How does a small protein hold on to a surface that is part flexible chain, part charged helix? On CutA, a bacterial divalent-cation tolerance protein, the site in question combines the two ends of the chain, which offer backbone groups and prolines, with a helix rich in glutamate. Polar groups buried here give up their water and need new partners in return.

The target sequence is: MSNVTARTAIIVYMTASSDAEAKHIADALITEQLAACCNICPGIRSIYMWEGKLCDEKEVLLLIKSFEDCFDALAKKIKSLHSYKVPEIIAVPLTKGDEAYLRWMEEVVPSKP

The starting binder, 63 residues long, is: QSLREQAEEIADKLEKQVAKLEDGDYVLNFYLIEFDSGDPSYLSAHLWRDGEFVKRIRIYLKQ

Here is the predicted structure of the unmutated complex.
């Protein structure tokens, strides 16, 4: 009996230190078919505690549309290109989406074994 | 027959066909793609050979 599952689409949130870094990473993810689309949102402000200091940094947000089955490969690729030691790479599942858009995503992103 | 039952039946047939191939280590992954809007649902079969992606087979289901 074959295992038939849902293919869960995800949005991966990632922050980069600059527009150039964001574009470099996005280009690689699209070219390697690890993501269908990357939205690059400049001008975010990140406030967090790190090593006992209150940090206030200007960053760039990427919204990466992909699938759950690609997450490990996608994260590995981001880490290989990212300037940060511990880059923010987190995901949420898509619970609903326009059929034509989801079909297009499924067409352009092969699953990973 | 439900969409899931159709998908599982087709998946079993494809597994049997691929199991006869002797020129590599084949893997099939099956995904049921369903839509609430009445748009055509389908089974997406992803075929791998020796760790390399070969093709996607899309089979539309009867509704």
């Amino acid at each position: 009996m074959s295992n038939v599952t849902a293919r869960t689409a995800i949005i991966v949130y990632m922050t980069a230190s600059s527009d150039a870094e964001a574009k470099h990473i996005a280009d690689a993810l699209i070219t390697e078919q690890l993501a269908a689309c990357c939205n690059i949102c400049p001008g975010i402000r990140s406030i967090y505690m790190w090593e006992g200091k209150l940090c206030d940094e200007k960053e760039v947000l990427l919204l990466i549309k992909s699938f759950e089955d690609c997450f490990d490969a996608l994260a590995k690729k981001i880490k290989s290109l990212h300037s940060y030691k511990v880059p923010e790479i987190i995901a949420v599942p898509l619970t609903k989406g326009d059929e034509a858009y989801l079909r297009w995503m499924e067409e352009v992103v092969p699953s990973k074994p | 027959q439900s969409l899931r039952e159709q998908a599982e039946e087709i998946a079993d047939k494809l597994e049997k066909q691929v199991a006869k191939l002797e020129d590599g280590d084949y893997v099939l992954n099956f995904y049921l793609i369903e839509f609430d809007s009445g748009d055509p649902s389908y089974l997406s079969a992803h075929l791998w050979r020796d760790g390399e992606f070969v093709k996607r087979i899309r089979i539309y289901l009867k509704q």

Every structure here is a prediction, and each verdict on binding is computed from such a model, with nothing measured. Each mutant is made from the running best and compared with it. Swaps are always in the binder.

What follows from E8→V together with L32→E? Binder E8, on the first helix, lies against target V4, while L32, on the first strand, makes a backbone hydrogen bond with target T5.

Result: Predicted binding is weaker, and the starting design stays. The mutant has no reliable placement on the target. A charge at 32 may disturb the strand pairing, but either swap could be responsible.

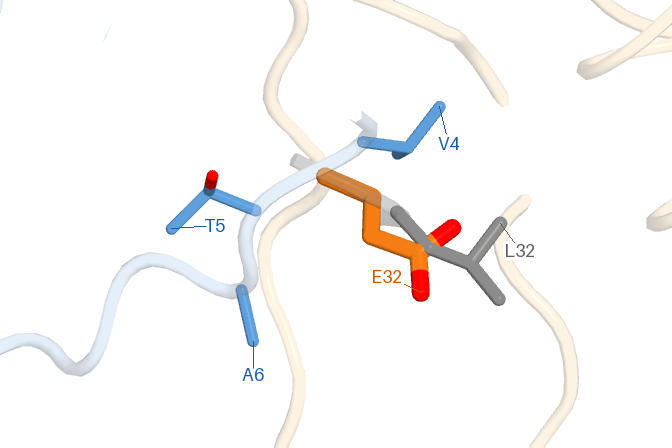
L32→E near target V4, T5 and A6, with the old side chain gray, the new one orange and target residues blue. The close-ups each come from a single predicted structure, whose polar contacts are dashed; the description keeps to bonds found in a majority of the models.

What does E8→D do alone, shortening the side chain that rests on target V4?

Result: Predicted binding is about the same, and the swap is not kept. D8 only grazes V4, while binder R4 now packs against it, perhaps making up the difference.

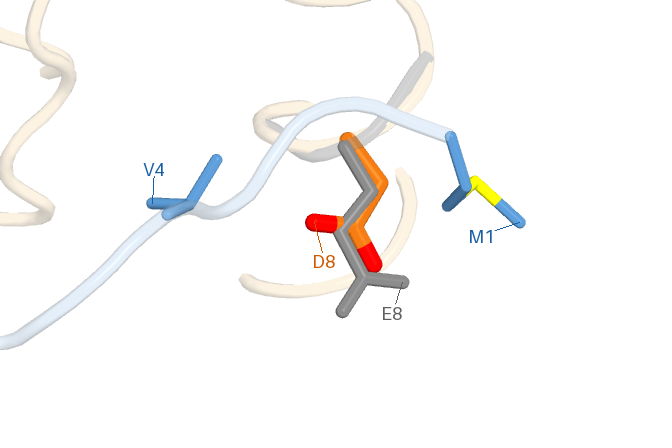
E8→D beside target M1 and V4.

How does S44→W fare? This serine, on the binder's second strand, hydrogen-bonds to target E106.

Result: The calculation disfavors it, and it is dropped. No convincing complex emerges. The large indole probably cannot fit where a small hydroxyl meets the glutamate.

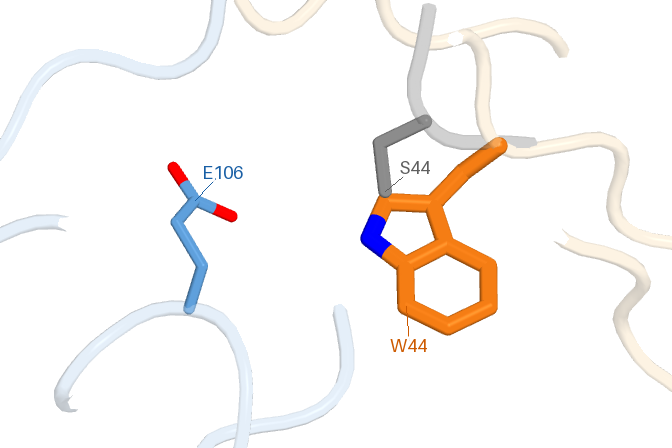
S44→W beside target E106.

What if E8→D is paired with R56→I? Binder E8 touches target V4. R56, on the third strand, packs against target E106 and E107, hydrogen-bonds to their backbone and forms a salt bridge with E106.

Result: The pair is predicted to improve binding and becomes the running best. I56 rests on E107, D8 hardly reaches V4, and binder F35 gains contact with target R103. Since E8→D alone changed little, R56→I is the likely cause. A compact nonpolar side chain may cover this spot at less cost than a flexible arginine that must shed water.

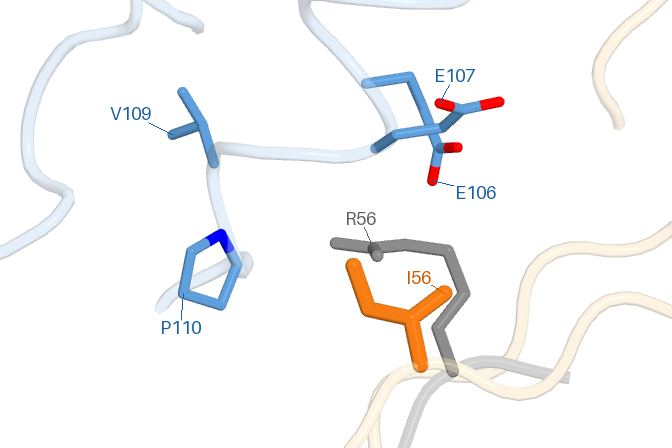
R56→I with target E106, E107, V109 and P110.

What is the effect of F35→L? The phenylalanine, in a binder loop, lies against E99 and R103 of the target helix.

Result: Predicted binding is much weaker, so F35 stays. The model cannot place this mutant with confidence. Leucine is also hydrophobic, which suggests that the ring's size or flat face matters.

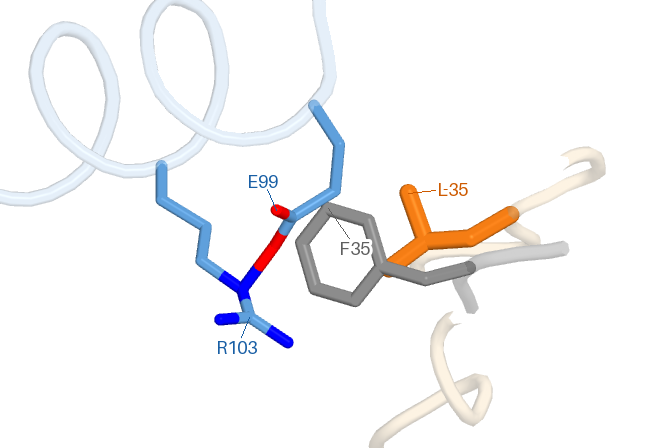
F35→L with target E99 and R103.

And R4→Q, on the first helix? Binder R4 packs against target V4 and hydrogen-bonds to its backbone.

Result: This mutant is predicted to bind more tightly and takes over as the running best. Q4 keeps the hydrogen bond but gives up the packing. A neutral amide may serve a backbone partner without the cost of confining a charge, though the contacts alone do not explain the gain.

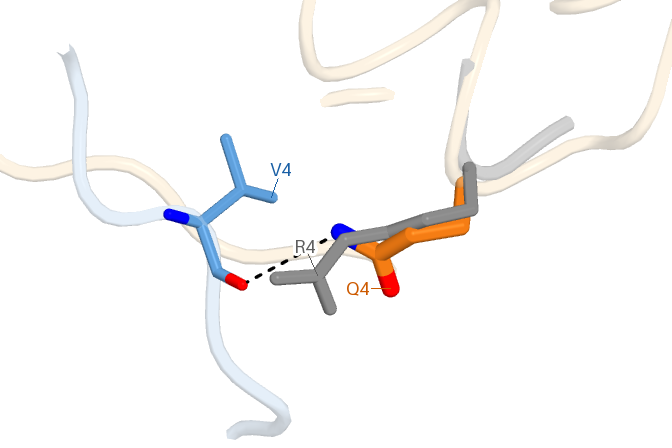
R4→Q beside target V4.

What happens with S44→K, which replaces the hydroxyl bonded to target E106 with a positive charge?

Result: The swap is predicted to impair binding severely and is discarded. No trustworthy arrangement is found. Lysine could in principle pair with glutamate, but like tryptophan it is much larger than serine, so lack of room is a plausible reason for both results.

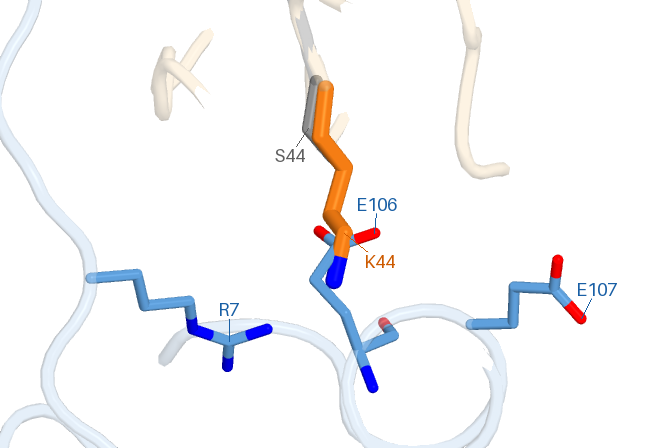
S44→K laid onto the earlier design's pose, with target R7, E106 and E107.

How about F35→E, which puts an acid in place of the ring lying on target E99 and R103?

Result: The calculation strongly disfavors it, and the running best stands. Again the binding geometry is uncertain. Glutamate might be repelled by E99, but neutral leucine also fared badly, so loss of the aromatic ring is the simpler inference.

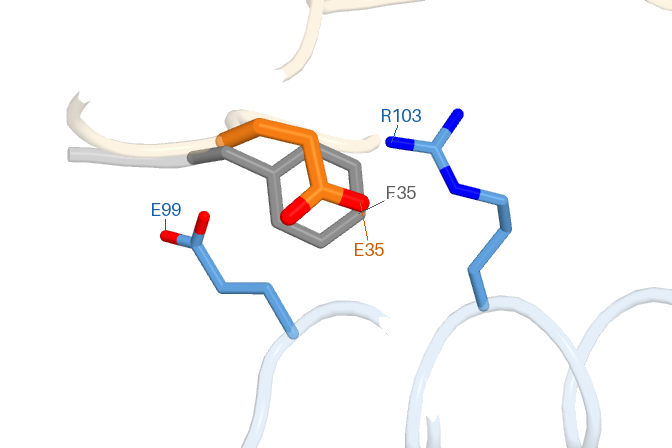
F35→E laid onto the earlier design's pose, with target E99 and R103.

What do Y31→H and F53→Y do together? Binder Y31, on the first strand, packs against target R7 and S111 and hydrogen-bonds to S111. F53, on the third strand, sits on target P110.

Result: Predicted binding is stronger, and both swaps are carried forward. H31 keeps the R7 contact and the S111 bond, and adds hydrogen bonds to target T5 and the backbone of T5 and A6. Y53 still sits on P110. Binder V27 now meets target P113, and binder N29 bonds to the backbone of target S111 and K112, although binder D12, F35 and D36 lose some contacts. The smaller, polar imidazole may link the target's two ends better, but the swaps' shares cannot be separated.

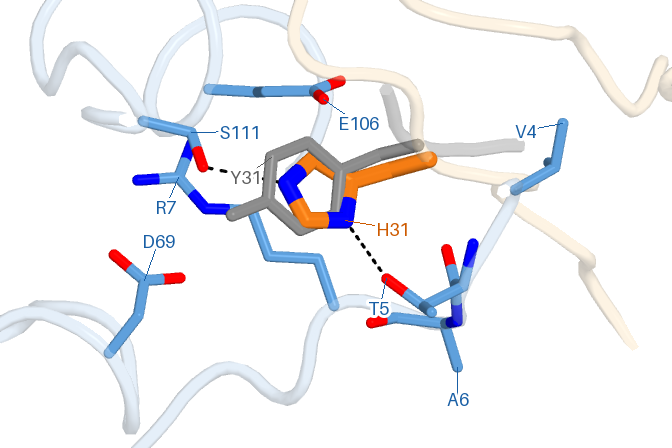
Y31→H with target V4, T5, A6, R7, D69, E106 and S111.

What comes of H31→Y combined with I56→V? Binder H31 bonds to target T5, A6 and S111 and touches R7, while I56 now lies against target E106.

Result: The mutant is predicted to bind far more weakly, and neither swap is kept. Y31 packs on target A6, R7 and S111 without the hydrogen bonds, and V56 scarcely reaches E106 or E107. Binder N29 loses its bond to the S111 backbone, and binder I33 leaves E106. Lost polar bonds and lost packing could both contribute.

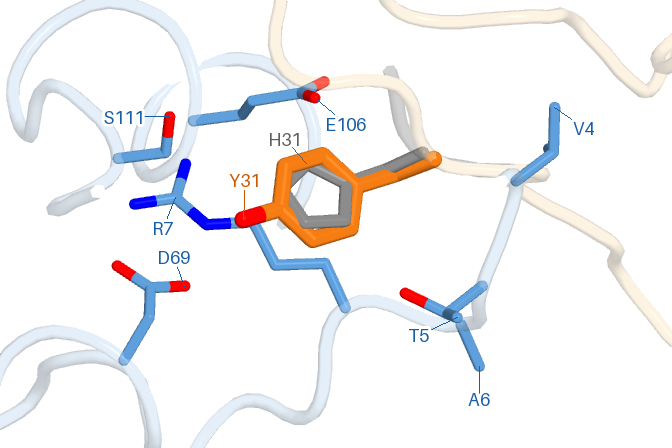
H31→Y with target V4, T5, A6, R7, D69, E106 and S111.

How does the interface respond to I33→N? This first-strand isoleucine packs against target E106.

Result: The swap is predicted to be helpful and joins the running best. N33 makes only slight contact with E106, binder H31 loses its bond to target A6, and binder Y42 loses its bond to E106. These losses do not account for the gain, though a carboxylate may be better accommodated beside an amide than a hydrocarbon.

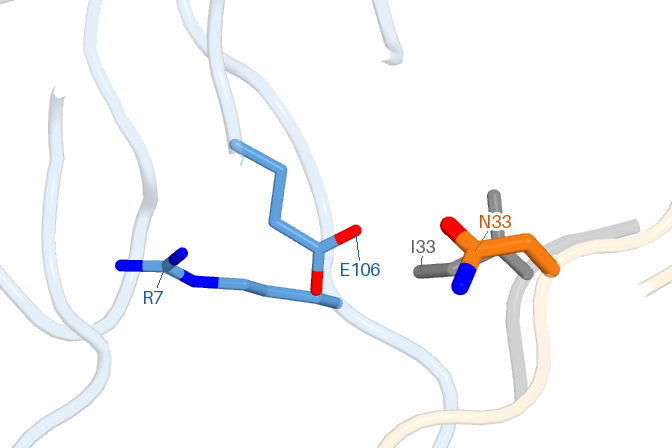
I33→N with target R7 and E106.

What about D36→S, in the loop where binder D36 forms a salt bridge with target K96?

Result: It is predicted to be harmless but brings no gain, so D36 remains. S36 is nearly out of reach of K96. The bridge apparently adds little, as is common for ion pairs that compete with water.

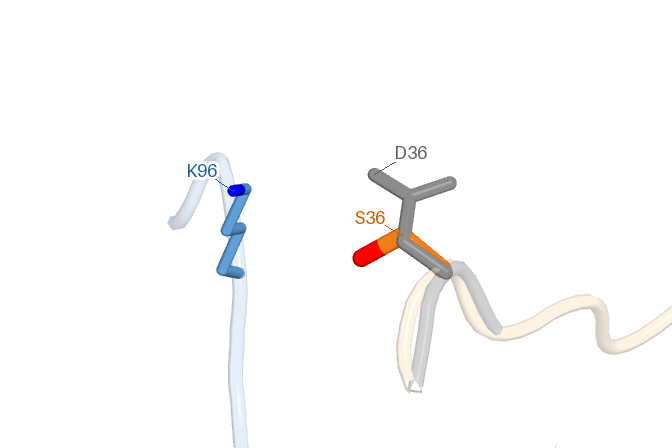
D36→S beside target K96.

What does R58→Y do on the third strand? Binder R58 packs against target R103 and E107 and forms a salt bridge with E107.

Result: Binding is predicted to weaken, and R58 is retained. Y58 touches R103 and bonds to its backbone but leaves E107. Elsewhere, binder D8 and F35 gain contacts, but binder A11 and D12 lose their bonds to target S2, and binder D39 comes near the like charge of target D98. The missing salt bridge may matter, as may this wider shift.

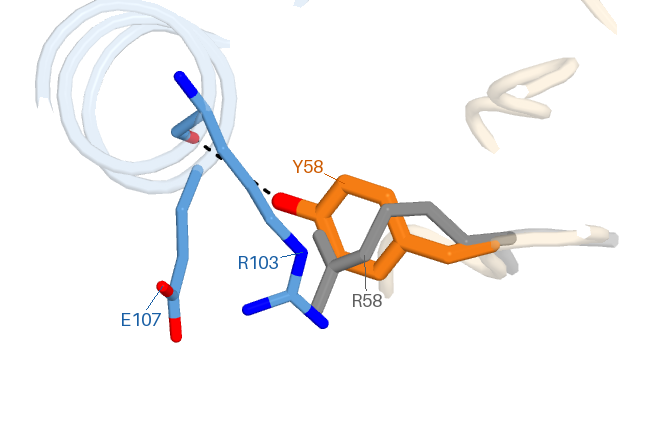
R58→Y with target R103 and E107.

What is the outcome of Y42→H? This second-strand tyrosine now only brushes target E99, R103 and E106.

Result: The calculation disfavors it by a wide margin, leaving the running best unchanged. The mutant cannot be docked reliably. Such light contacts do not explain the loss; the tyrosine may instead support the binder's sheet or neighboring loop.

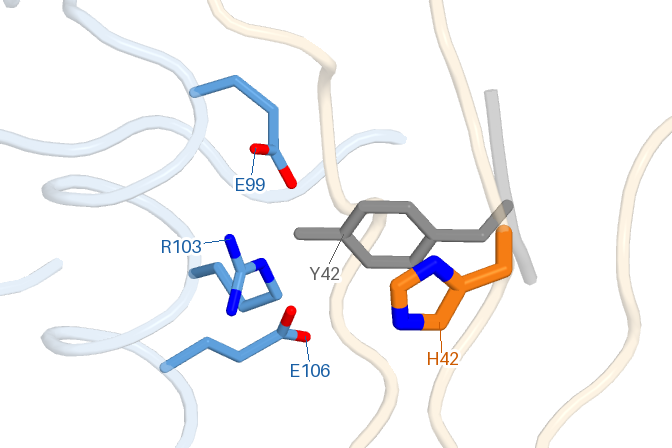
Y42→H laid onto the earlier design's pose, with target E99, R103 and E106.

How do E15→N and H31→Y behave as a pair? Binder E15, on the first helix, touches target S2, while H31 bonds to target T5 and S111 and packs on R7.

Result: Predicted binding is far weaker, and the pair is set aside. N15 hydrogen-bonds to S2. Y31 packs on target A6, R7 and S111 and bonds to S111, but not to T5, and binder F30 loses its backbone bond with T5. A looser hold on T5 is a likely cause, though N15 may share the blame.

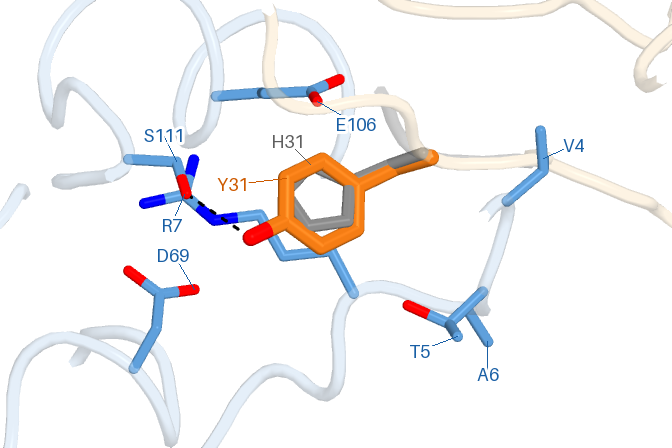
H31→Y with target V4, T5, A6, R7, D69, E106 and S111.

What if F30→A accompanies H31→Y? Binder F30, on the first strand, packs against target S2 and V4 and pairs its backbone with target T5, to which H31 also bonds.

Result: The two swaps are predicted to impair binding and are not adopted. A30 barely meets V4 and T5, and Y31 holds target R7 and S111 but not T5. Binder D8 gains a bond to the V4 backbone, while binder A11 and D12 release S2. All the mutants restoring Y31 lose ground, which points toward histidine, although each carries a second swap.

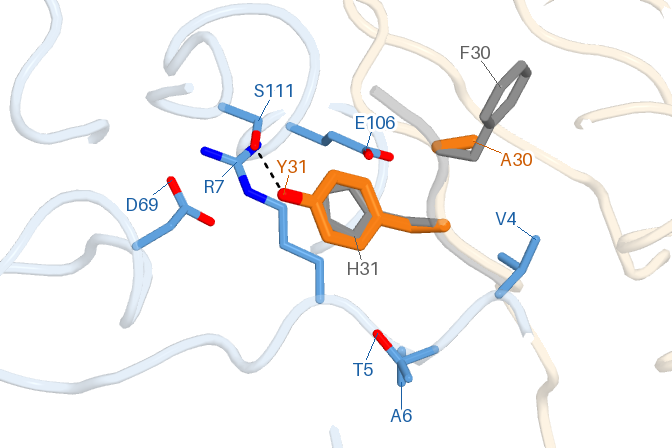
H31→Y and F30→A with target V4, T5, A6, R7, D69, E106 and S111.

The best design overall carries R4→Q, E8→D, Y31→H, I33→N, F53→Y and R56→I. It is predicted to bind far more tightly than the start, with a confidently modelled interface.

Its sequence is: QSLQEQADEIADKLEKQVAKLEDGDYVLNFHLNEFDSGDPSYLSAHLWRDGEYVKIIRIYLKQ

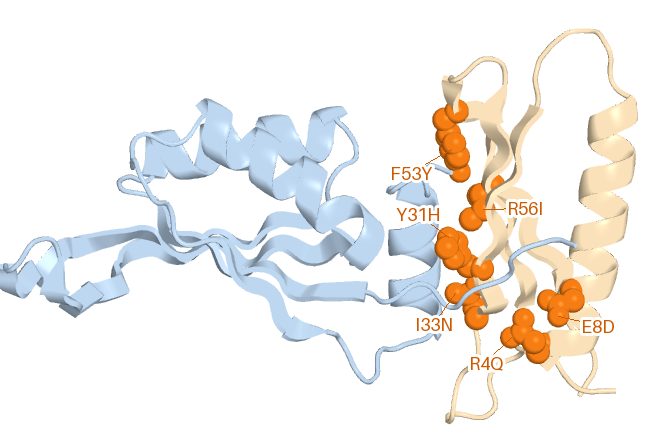
The final complex, with the target pale blue, the binder pale orange and side chains that differ from the start as orange spheres.

What, then, does this target want? At its N-terminus, the predictions favor hydrogen-bond partners: the backbone of binder F30 and L32 for target T5, neutral Q4 for target V4, A11 and D12 for target S2, and probably histidine at binder 31, bridging target T5 and S111. In the model, the target's C-terminal P110 to P113 stretch rests on binder V27, H46, W48 and Y53, with N29 bonding to its backbone, though none of these is tested alone.

Along the target helix, the predictions favor aromatic F35 and Y42, a small serine at 44 facing target E106, polar N33, nonpolar I56, and R58 paired with target E107. They argue against bulk at 44, leucine or glutamate at 35, histidine at 42 and tyrosine at 58. Salt bridges need judging individually: those from binder 36 and 56 appear dispensable, whereas the arginine at 58 appears worth keeping.